Side-chain edits in an antibody Fv against a DUF4087 protein

The target was a DUF4087 domain-containing protein from Gammaproteobacteria: MKYFVILVSCIIIFSLWPSWSDGPYEVYWIDGEKSLGYSLGEGAYIRRIESPRKMEANEKYISMYACPDDSCGFYYIDKTKDHQFAEASEFVFGPYTKAKFMELQQTMLLPKLDTE

The starting Fv, with VH and VL each numbered sequentially, was: VH: QVQLQESGPGLVKPSETLSLTCTVSGGSIKNRDRLWGWIRQPPGKGLEWIGSISYRGTTYYNPSLKSRVTISVDTSKNQFSLKMNSMTAADTAVYYCAREQKLYFTNPRPRISVVFDYWGQGTLVTVSS VL: QSALTQPPSVSGAPGQRVAISCTGSSAYIGEDNAVHWYQQLPRTAPKLLIYGNSLRRSGVPDRFSGSQSGTSASLVITGLQPEDEADYFCQSYNESVSRSVFGTGTKVTVL

The two are predicted to dock like this:
């Protein structure tokens, strides 16, 4: 009886583990790869960034550390310029070095990332 | 704004090779979730997909045209190109280049579709002696 | 060989409802295939109108709607306007062979 309750509790915790989301932006898994997607509704989405590892959002921006094509760097998204079929250069910026991104964080008030 | 522009000759002699280039501006051709396509439309008729290419050079062709079509990409120039051999009068058409955006679906199971979300203005290619 | 068949033409008076069918084999229309719709105004390039069976591109009026059932898809225009006079094409993508195919096209005439 005790072990059944503990097992069920662990299953519930894992199934309730928050997937990252912010408005239309959601984390998706495709063939074992993690992606940040833009939801179109009805289970449809467009991929925005591959291999996100760290993400934080505020009202205007999303800050990210991501590794598309196994090449890691810092990125931000300007959410105010994104839309269904937007061109990436209109709203995705990066990759930046850590030093350059920290400078942008201060000057643009980007969401802070845990860079440790 | 992303824009696509076809360029190449408007007149081709029978049996010769058509060569067209699409120049992409206002955005990068290098994107894993996109394909770059060629579509043609004979005057007064419907749309025929010719083929598509990824920025890494993987090609997909309409089987009815595959034997005489080659699509290539030059990421350093932000361009992709179409060559079609052995042109005949039946190949007279408006030729479009287009961006193809991958759509991902979760229901009923994970799957992909493709839409043509930005098109060039088209270029008329006439095959005549 | 067209894999997607549409009626050659449909017509309606301003304010009326018209529907355009798109039929194909289960390789191109079914649970595993979404249908997309394009509007082509005279002497212009096609423009994406409806995608994923029923989702409207931003800026498309809600009088345009799409649906899919079995091996058939439909584009419906309600409140028909003179500016809706155009050619309409369905399109699908077969993921297993990585091929796109366009429908035969339908001319909508506003009377």
């Amino acid at each position: 009886m005790k072990y059944f309750v503990i097992l069920v509790s662990c299953i519930i915790i894992f199934s309730l583990w928050p997937s990252w989301s912010d408005g239309p932006y959601e984390v998706y898994w495709i063939d074992g790869e993690k992606s940040l997607g833009y939801s179109l509704g009805e289970g449809a989405y467009i991929r925005r960034i591959e291999s996100p590892r760290k993400m934080e959002a505020n009202e205007k921006y999303i800050s990210m550390y991501a590794c598309p094509d196994d090449s890691c760097g810092f990125y931000y998204i300007d959410k105010t310029k994104d839309h269904q079929f937007a061109e990436a250069s209109e709203f995705v910026f990066g990759p930046y070095t850590k030093a350059k991104f920290m400078e942008l964080q201060q000057t643009m008030l980007l969401p802070k990332l845990d860079t440790e | 704004q992303v824009q696509l522009q076809e360029s190449g000759p408007g007149l081709v002699k029978p049996s010769e090779t058509l060569s067209l280039t699409c120049t992409v501006s206002g955005g990068s051709i290098k994107n894993r979730d996109r394909l770059w396509g060629w579509i043609r439309q004979p005057p007064g008729k419907g749309l025929e997909w010719i083929g598509s290419i990824s920025y890494r050079g993987t090609t997909y062709y309409n089987p009815s045209l595959k034997s005489r079509v080659t699509i290539s990409v030059d990421t350093s120039k932000n361009q992709f190109s179409l060559k079609m051999n052995s042109m005949t009068a039946a190949d007279t058409a408006v030729y479009y280049c287009a961006r193809e955006q991958k759509l991902y679906f979760t229901n009923p199971r994970p799957r992909i579709s493709v839409v043509f979300d930005y098109w060039g203005q088209g270029t008329l290619v006439t095959v005549s002696s | 060989q067209s894999a997607l068949t549409q009626p050659p033409s449909v017509s309606g008076a301003p304010g009326q409802r018209v529907a355009i069918s798109c039929t194909g084999s289960s390789a191109y229309i079914g649970e595993d295939n979404a249908v997309h719709w394009y509007q082509q105004l005279p002497r212009t390039a096609p423009k994406l109108l409806i995608y994923g069976n029923s989702l409207r591109r931003s800026g498309v009026p809600d009088r345009f709607s799409g649906s899919q059932s079995g091996t058939s898809a439909s584009l419906v225009i309600t409140g028909l306007q003179p500016e809706d006079e155009a050619d309409y094409f369905c399109q699908s993508y077969n993921e297993s062979v990585s091929r796109s195919v366009f429908g035969t096209g339908t001319k909508v005439t506003v009377l």

Every structure and every verdict on binding below came from computation rather than measurement.

1. The first variant was VH G26H/VL R56N, and its predicted binding was on par with that of the parent, the starting Fv. VH H26 only grazed target E87, as glycine had, and VL N56 remained at the fringe of target Q84. Neither position appeared to contribute much, and the parent was retained.

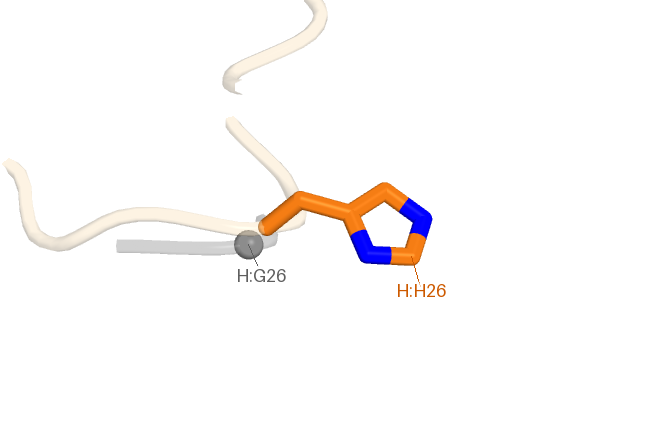
VH G26H is shown with the old residue gray and the new one orange; target residues, blue in close-ups, are too distant to appear here. Each close-up shows one of several predicted models, with close polar atoms joined by dashes; a bond that most other predictions lack is treated as absent in the text.

2. Carrying VH L103K/VL R56K, the Fv formed a weaker modelled interaction than the parent. VH L103, in CDR-H3, had rested against target I46, which lysine hardly engaged, while the VL edit lost only a faint contact with target Q84. A charge beside a hydrophobic patch was the likelier cause, and both edits were dropped.

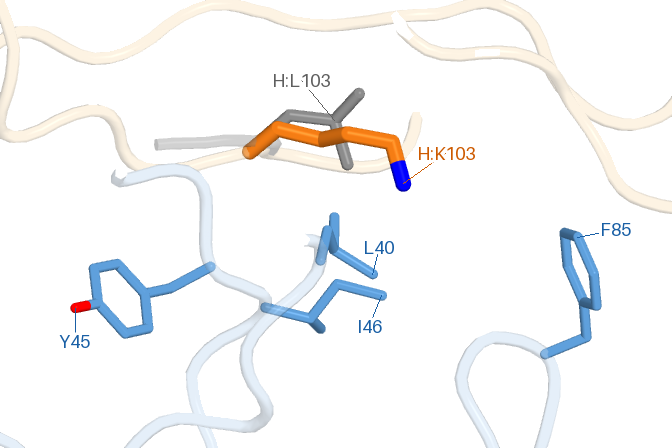
VH L103K is shown with target L40, Y45, I46 and F85.

3. In silico, the affinity of VH V115Y/VL R56E declined relative to the parent. Tyrosine lost valine's close fit against target F85, and VH R99 and Q101 also lost contacts there, suggesting that the ring was too bulky. VL E56 stayed peripheral, although its reversed charge may have contributed. Neither edit was kept.

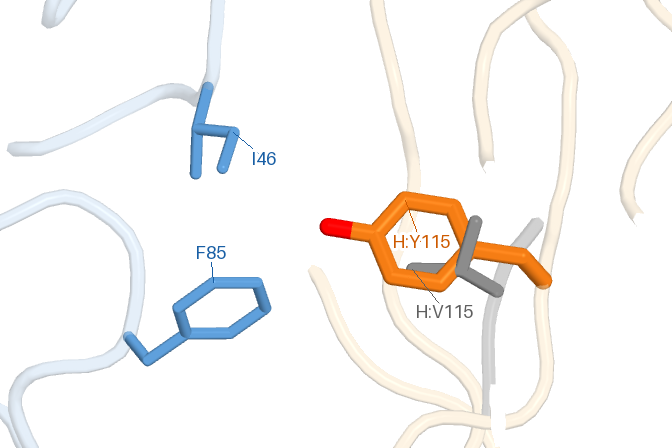
VH V115Y is shown with target I46 and F85.

4. According to the model, VH G27F/S28G likely diminished binding. The new phenylalanine in CDR-H1 lay against target E87, but VH position 28 lost its backbone hydrogen bond to that residue. Glycine may have loosened the loop, and the variant was discarded.

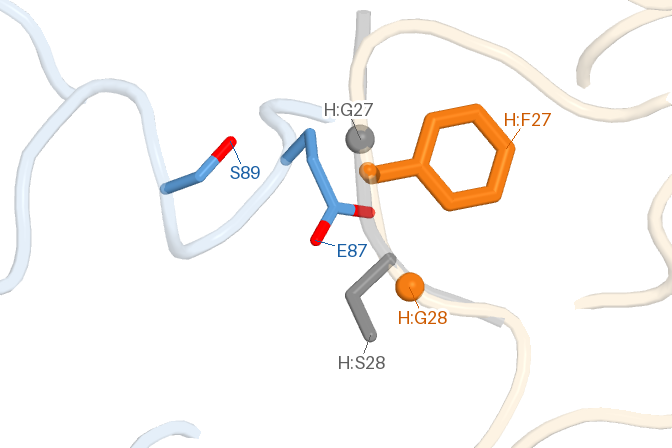
VH G27F/S28G is shown with target E87 and S89.

5. Following VH Q101E/F105L, the target was predicted to be bound about as well as by the parent. Glutamate still lay against target I46 and F85, and leucine covered target A44 as phenylalanine had. The hydrogen bond from VH Y104 to target R47 was among the contacts lost at no evident net cost. The parent stood.

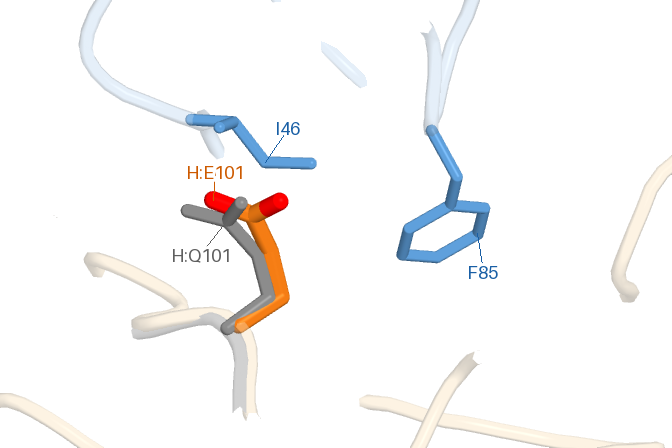
VH Q101E is shown with target I46 and F85.

6. Per the model, VH L103V/Y104W probably left recognition intact. Valine, unlike the earlier lysine, preserved the hydrophobic contact with target I46. Tryptophan gave up the hydrogen bond to target R47 but kept the packing against I30, Y45 and R47 and the backbone pairing with Y45. The ring thus seemed more important than its hydroxyl. The parent was unchanged.

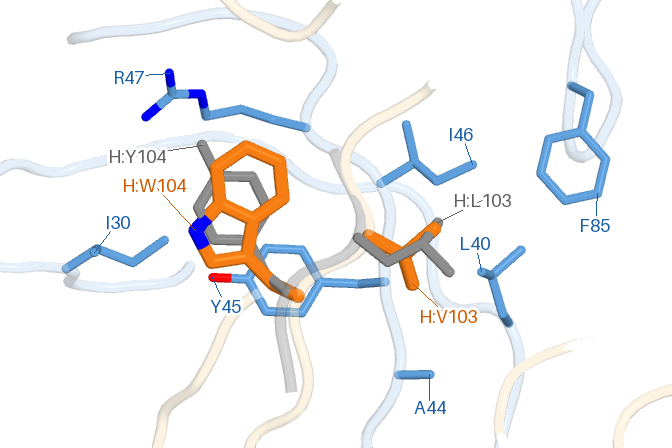
VH L103V/Y104W is shown with target residues including I30, Y45, I46 and R47.

7. Next came VH Y104F/VL L55F, whose predicted binding was stronger than the parent's. VH F104 nestled among target Y28, I30 and R47, losing the hydrogen bond to R47 while keeping the backbone pairing with Y45. In CDR-L2, VL F55 still met target L40 but exchanged leucine's contact with E42 for G41 and A44. Both rings plausibly suited these largely nonpolar surfaces, and the variant became the parent.

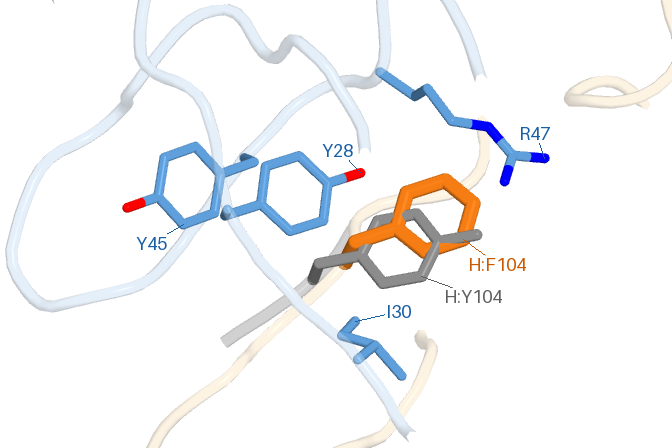
VH Y104F is shown with target Y28, I30, Y45 and R47.

8. With VH S113M/VL F55L, the Fv formed a modelled interaction that roughly matched the parent's. VH position 113 made no stable target contact with either side chain, and the restored VL leucine held target L40 but not G41 or A44. This tolerance hinted that VH Y104F had supplied more of the preceding gain, although the methionine prevented a clean comparison. Neither edit was adopted.

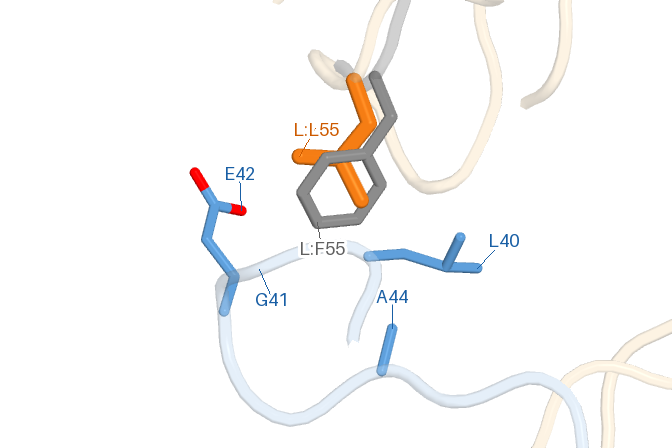
VL F55L is shown with target L40, G41, E42 and A44.

9. The computed affinity of VH F104L/VL Y51D fell far below the parent's. The edits removed the VH ring lying against target Y28, I30 and R47, and a VL framework tyrosine that had covered target L40 and F85 and hydrogen-bonded to Q84. Aspartate would be expected to suit that hydrophobic site poorly, but the complex could not be modelled reliably, so the new contacts were unknown. The variant was rejected.

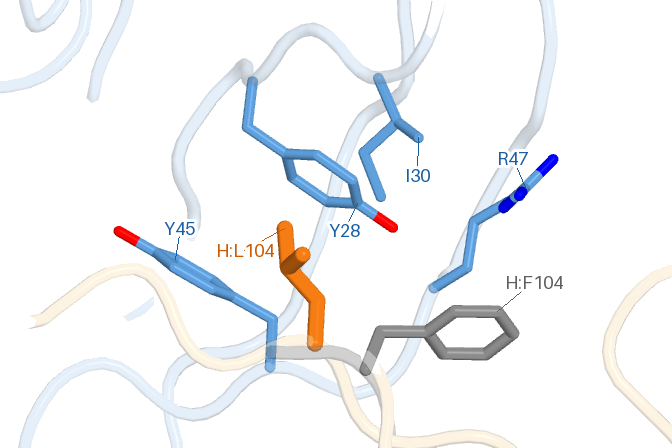
VH F104L is shown with target Y28, I30, Y45 and R47.

10. Judging by the model, VH N31M/R99Y likely had little effect on binding. Methionine made closer contact with target A88. Tyrosine replaced arginine's salt bridge to target E87 with a hydrogen bond and packing, and lost the bond to the F85 backbone. Gains and losses may have cancelled, and the parent was retained.

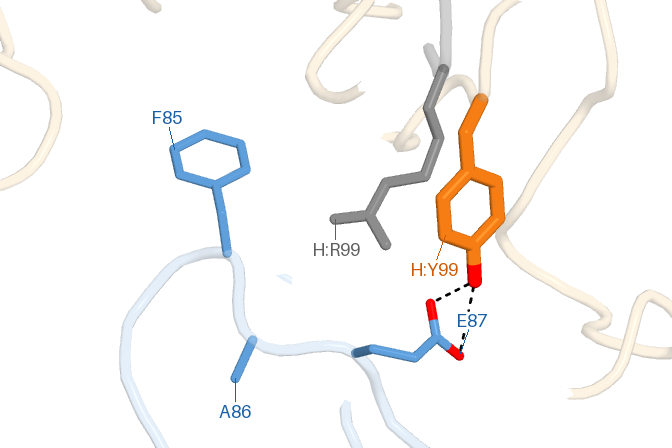
VH R99Y is shown with target F85, A86 and E87.

11. After VH R32K/R34Y, the target was expected to be bound better than by the parent. Lysine kept the salt bridges to target E50 and D69, still near the like-charged R47. Tyrosine traded a salt bridge to target E87 and a bond to the A86 backbone for hydrogen bonds to E87 and the A88 backbone. VH Y118 also gained a bond to the target F85 backbone. This rearranged network may explain the gain, though neither edit was tested alone. The variant became the parent.

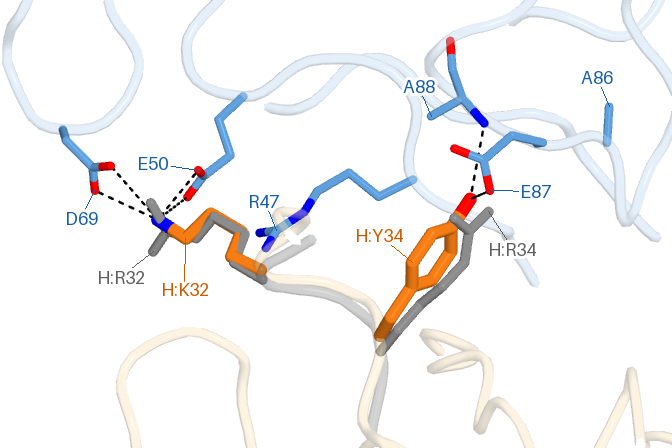
VH R32K/R34Y is shown with target R47, E50, D69, A86, E87 and A88.

12. Per the model, VH D33Y/Y34R probably impaired recognition severely. VH Y33 hydrogen-bonded to target R47 and E50, but aspartate's salt bridge to R47 was gone, as was that from VH R56 to target D69. VH R34 resumed its earlier contacts with target A86 and E87. Lost charge pairing and the reversion may both have cost binding, and both edits were dropped.

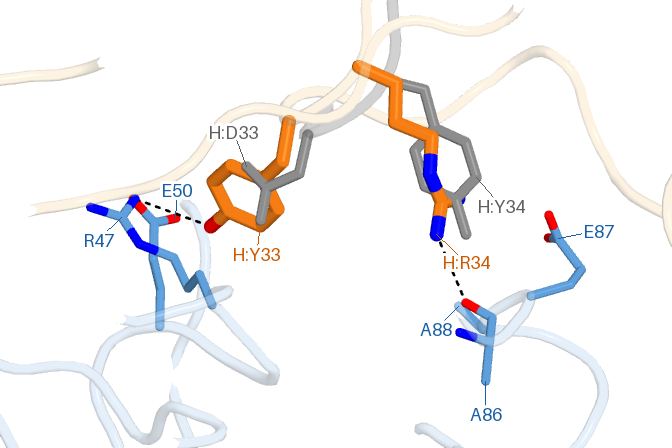
VH D33Y/Y34R is shown with target R47, E50, A86, E87 and A88.

13. The variant assessed next was VH F104L/VL Y51L, and its predicted binding was much weaker than the parent's. VH L104 retained target Y28, I30 and the Y45 backbone pairing but lost R47. VL L51 retained target L40 and F85 but could not hydrogen-bond to Q84. Hydrophobicity alone therefore seemed insufficient at one or both sites, and the parent stood.

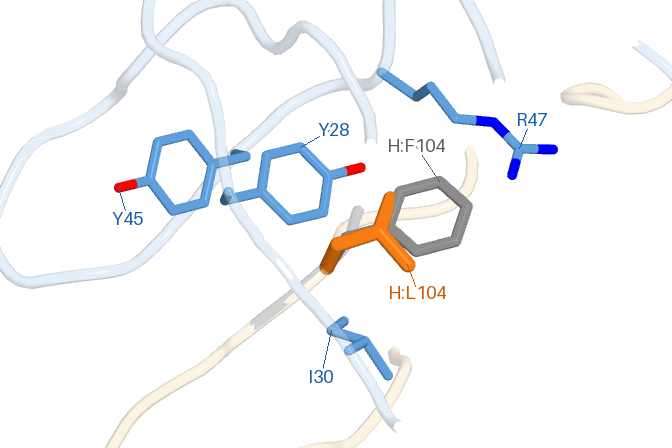
VH F104L is shown with target Y28, I30, Y45 and R47.

14. Carrying VH G27E/VL F55T, the Fv formed a far weaker modelled interaction than the parent. Threonine only brushed target L40, which both phenylalanine and leucine had covered. Glutamate bonded to the target A88 backbone but brought a negative charge against E87, while VH S28 and Y34 lost hydrogen bonds nearby. Either edit could have been responsible, and neither was kept.

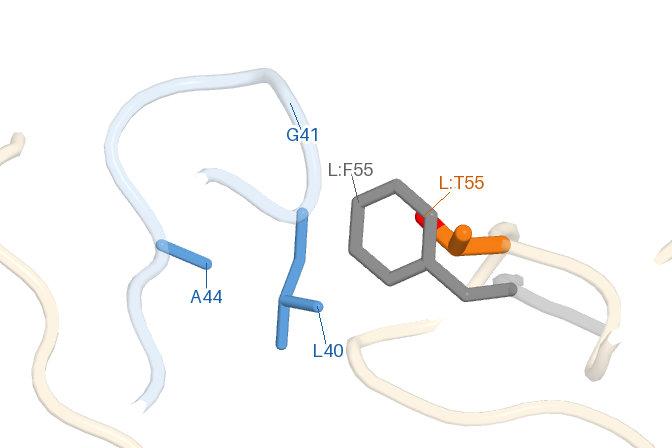
VL F55T is shown with target L40, G41 and A44.

15. In silico, the affinity of VH T106I/VL R57V declined from the parent's. Isoleucine kept the backbone pairing with target G43 but lacked the hydroxyl that had also bonded there, and VH F104 shifted from target Y28 and I30 toward Y45. Valine scarcely reached target F85, where the longer arginine had lain. Both losses plausibly mattered, and the variant was discarded.

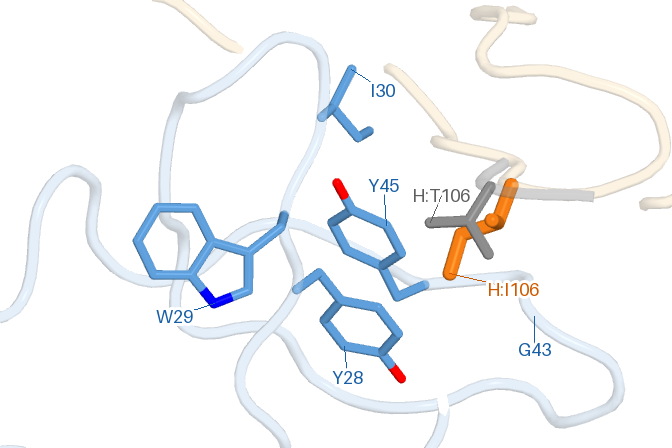
VH T106I is shown with target Y28, W29, I30, G43 and Y45.

16. According to the model, VH G27T/Y34L likely diminished binding greatly. Threonine gained a hydrogen bond to target E87, but leucine lost tyrosine's bonds to E87 and A88 and made no lasting contact. The backbone bond from VH S28 to target E87 also disappeared, as in every variant that replaced VH G27. Disruption of this polar network was the probable cause, and the parent was retained.

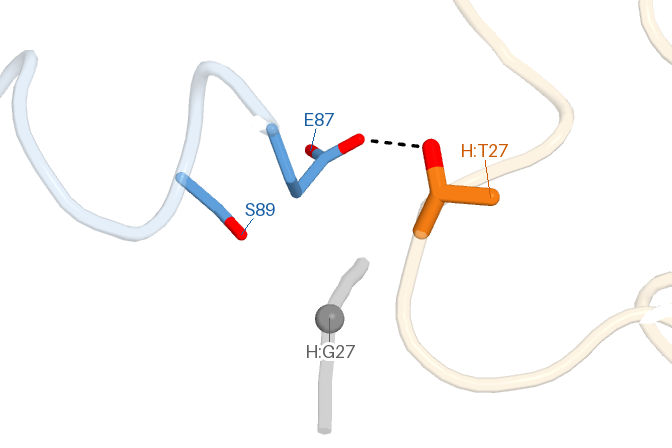
VH G27T is shown with target E87 and S89.

The best design was variant 11, carrying VH R32K/R34Y/Y104F and VL L55F. Its interface was modelled with confidence, and its predicted binding was far better than that of the starting Fv.

Its sequence was: VH: QVQLQESGPGLVKPSETLSLTCTVSGGSIKNKDYLWGWIRQPPGKGLEWIGSISYRGTTYYNPSLKSRVTISVDTSKNQFSLKMNSMTAADTAVYYCAREQKLFFTNPRPRISVVFDYWGQGTLVTVSS VL: QSALTQPPSVSGAPGQRVAISCTGSSAYIGEDNAVHWYQQLPRTAPKLLIYGNSFRRSGVPDRFSGSQSGTSASLVITGLQPEDEADYFCQSYNESVSRSVFGTGTKVTVL

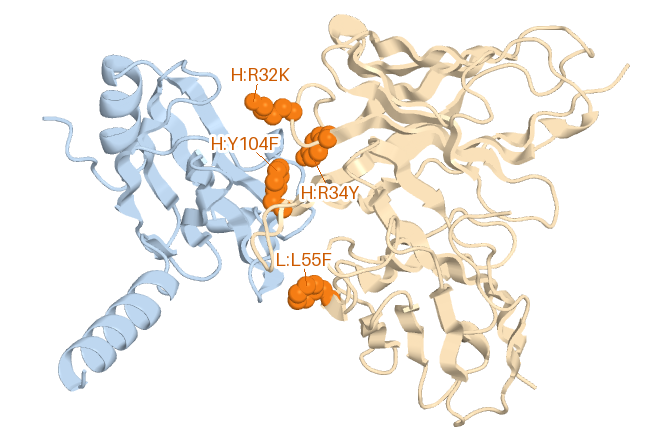
The final complex is shown with the target pale blue, the Fv pale orange and the side chains that differ from the start as orange spheres.

On the target's nonpolar strand surface, the predictions favored an aromatic ring at VH 104, preferably phenylalanine, against target Y28, I30 and R47. They also favored leucine or valine at VH 103 for target I46, threonine at VH 106 for the target G43 backbone, and phenylalanine or leucine at VL 55 for target L40. Around target F85, they preferred tyrosine at VL 51, a compact valine at VH 115 and the long arginine at VL 57.

On the polar side, they favored tyrosine at VH 34 and a hydrogen-bond donor at VH 99, both directed at target E87. Complementary charges completed the site: VH D33 faced target R47, VH K32 faced target E50 and D69, and VH R56 also paired with D69. Because edits came in pairs, these individual preferences remained inferences. The predictions argued against replacing VH G27 or D33, putting charge at VH 103 or VL 51, adding bulk at VH 115, and exchanging the rings at VH 34, VH 104 and VL 51 for leucine.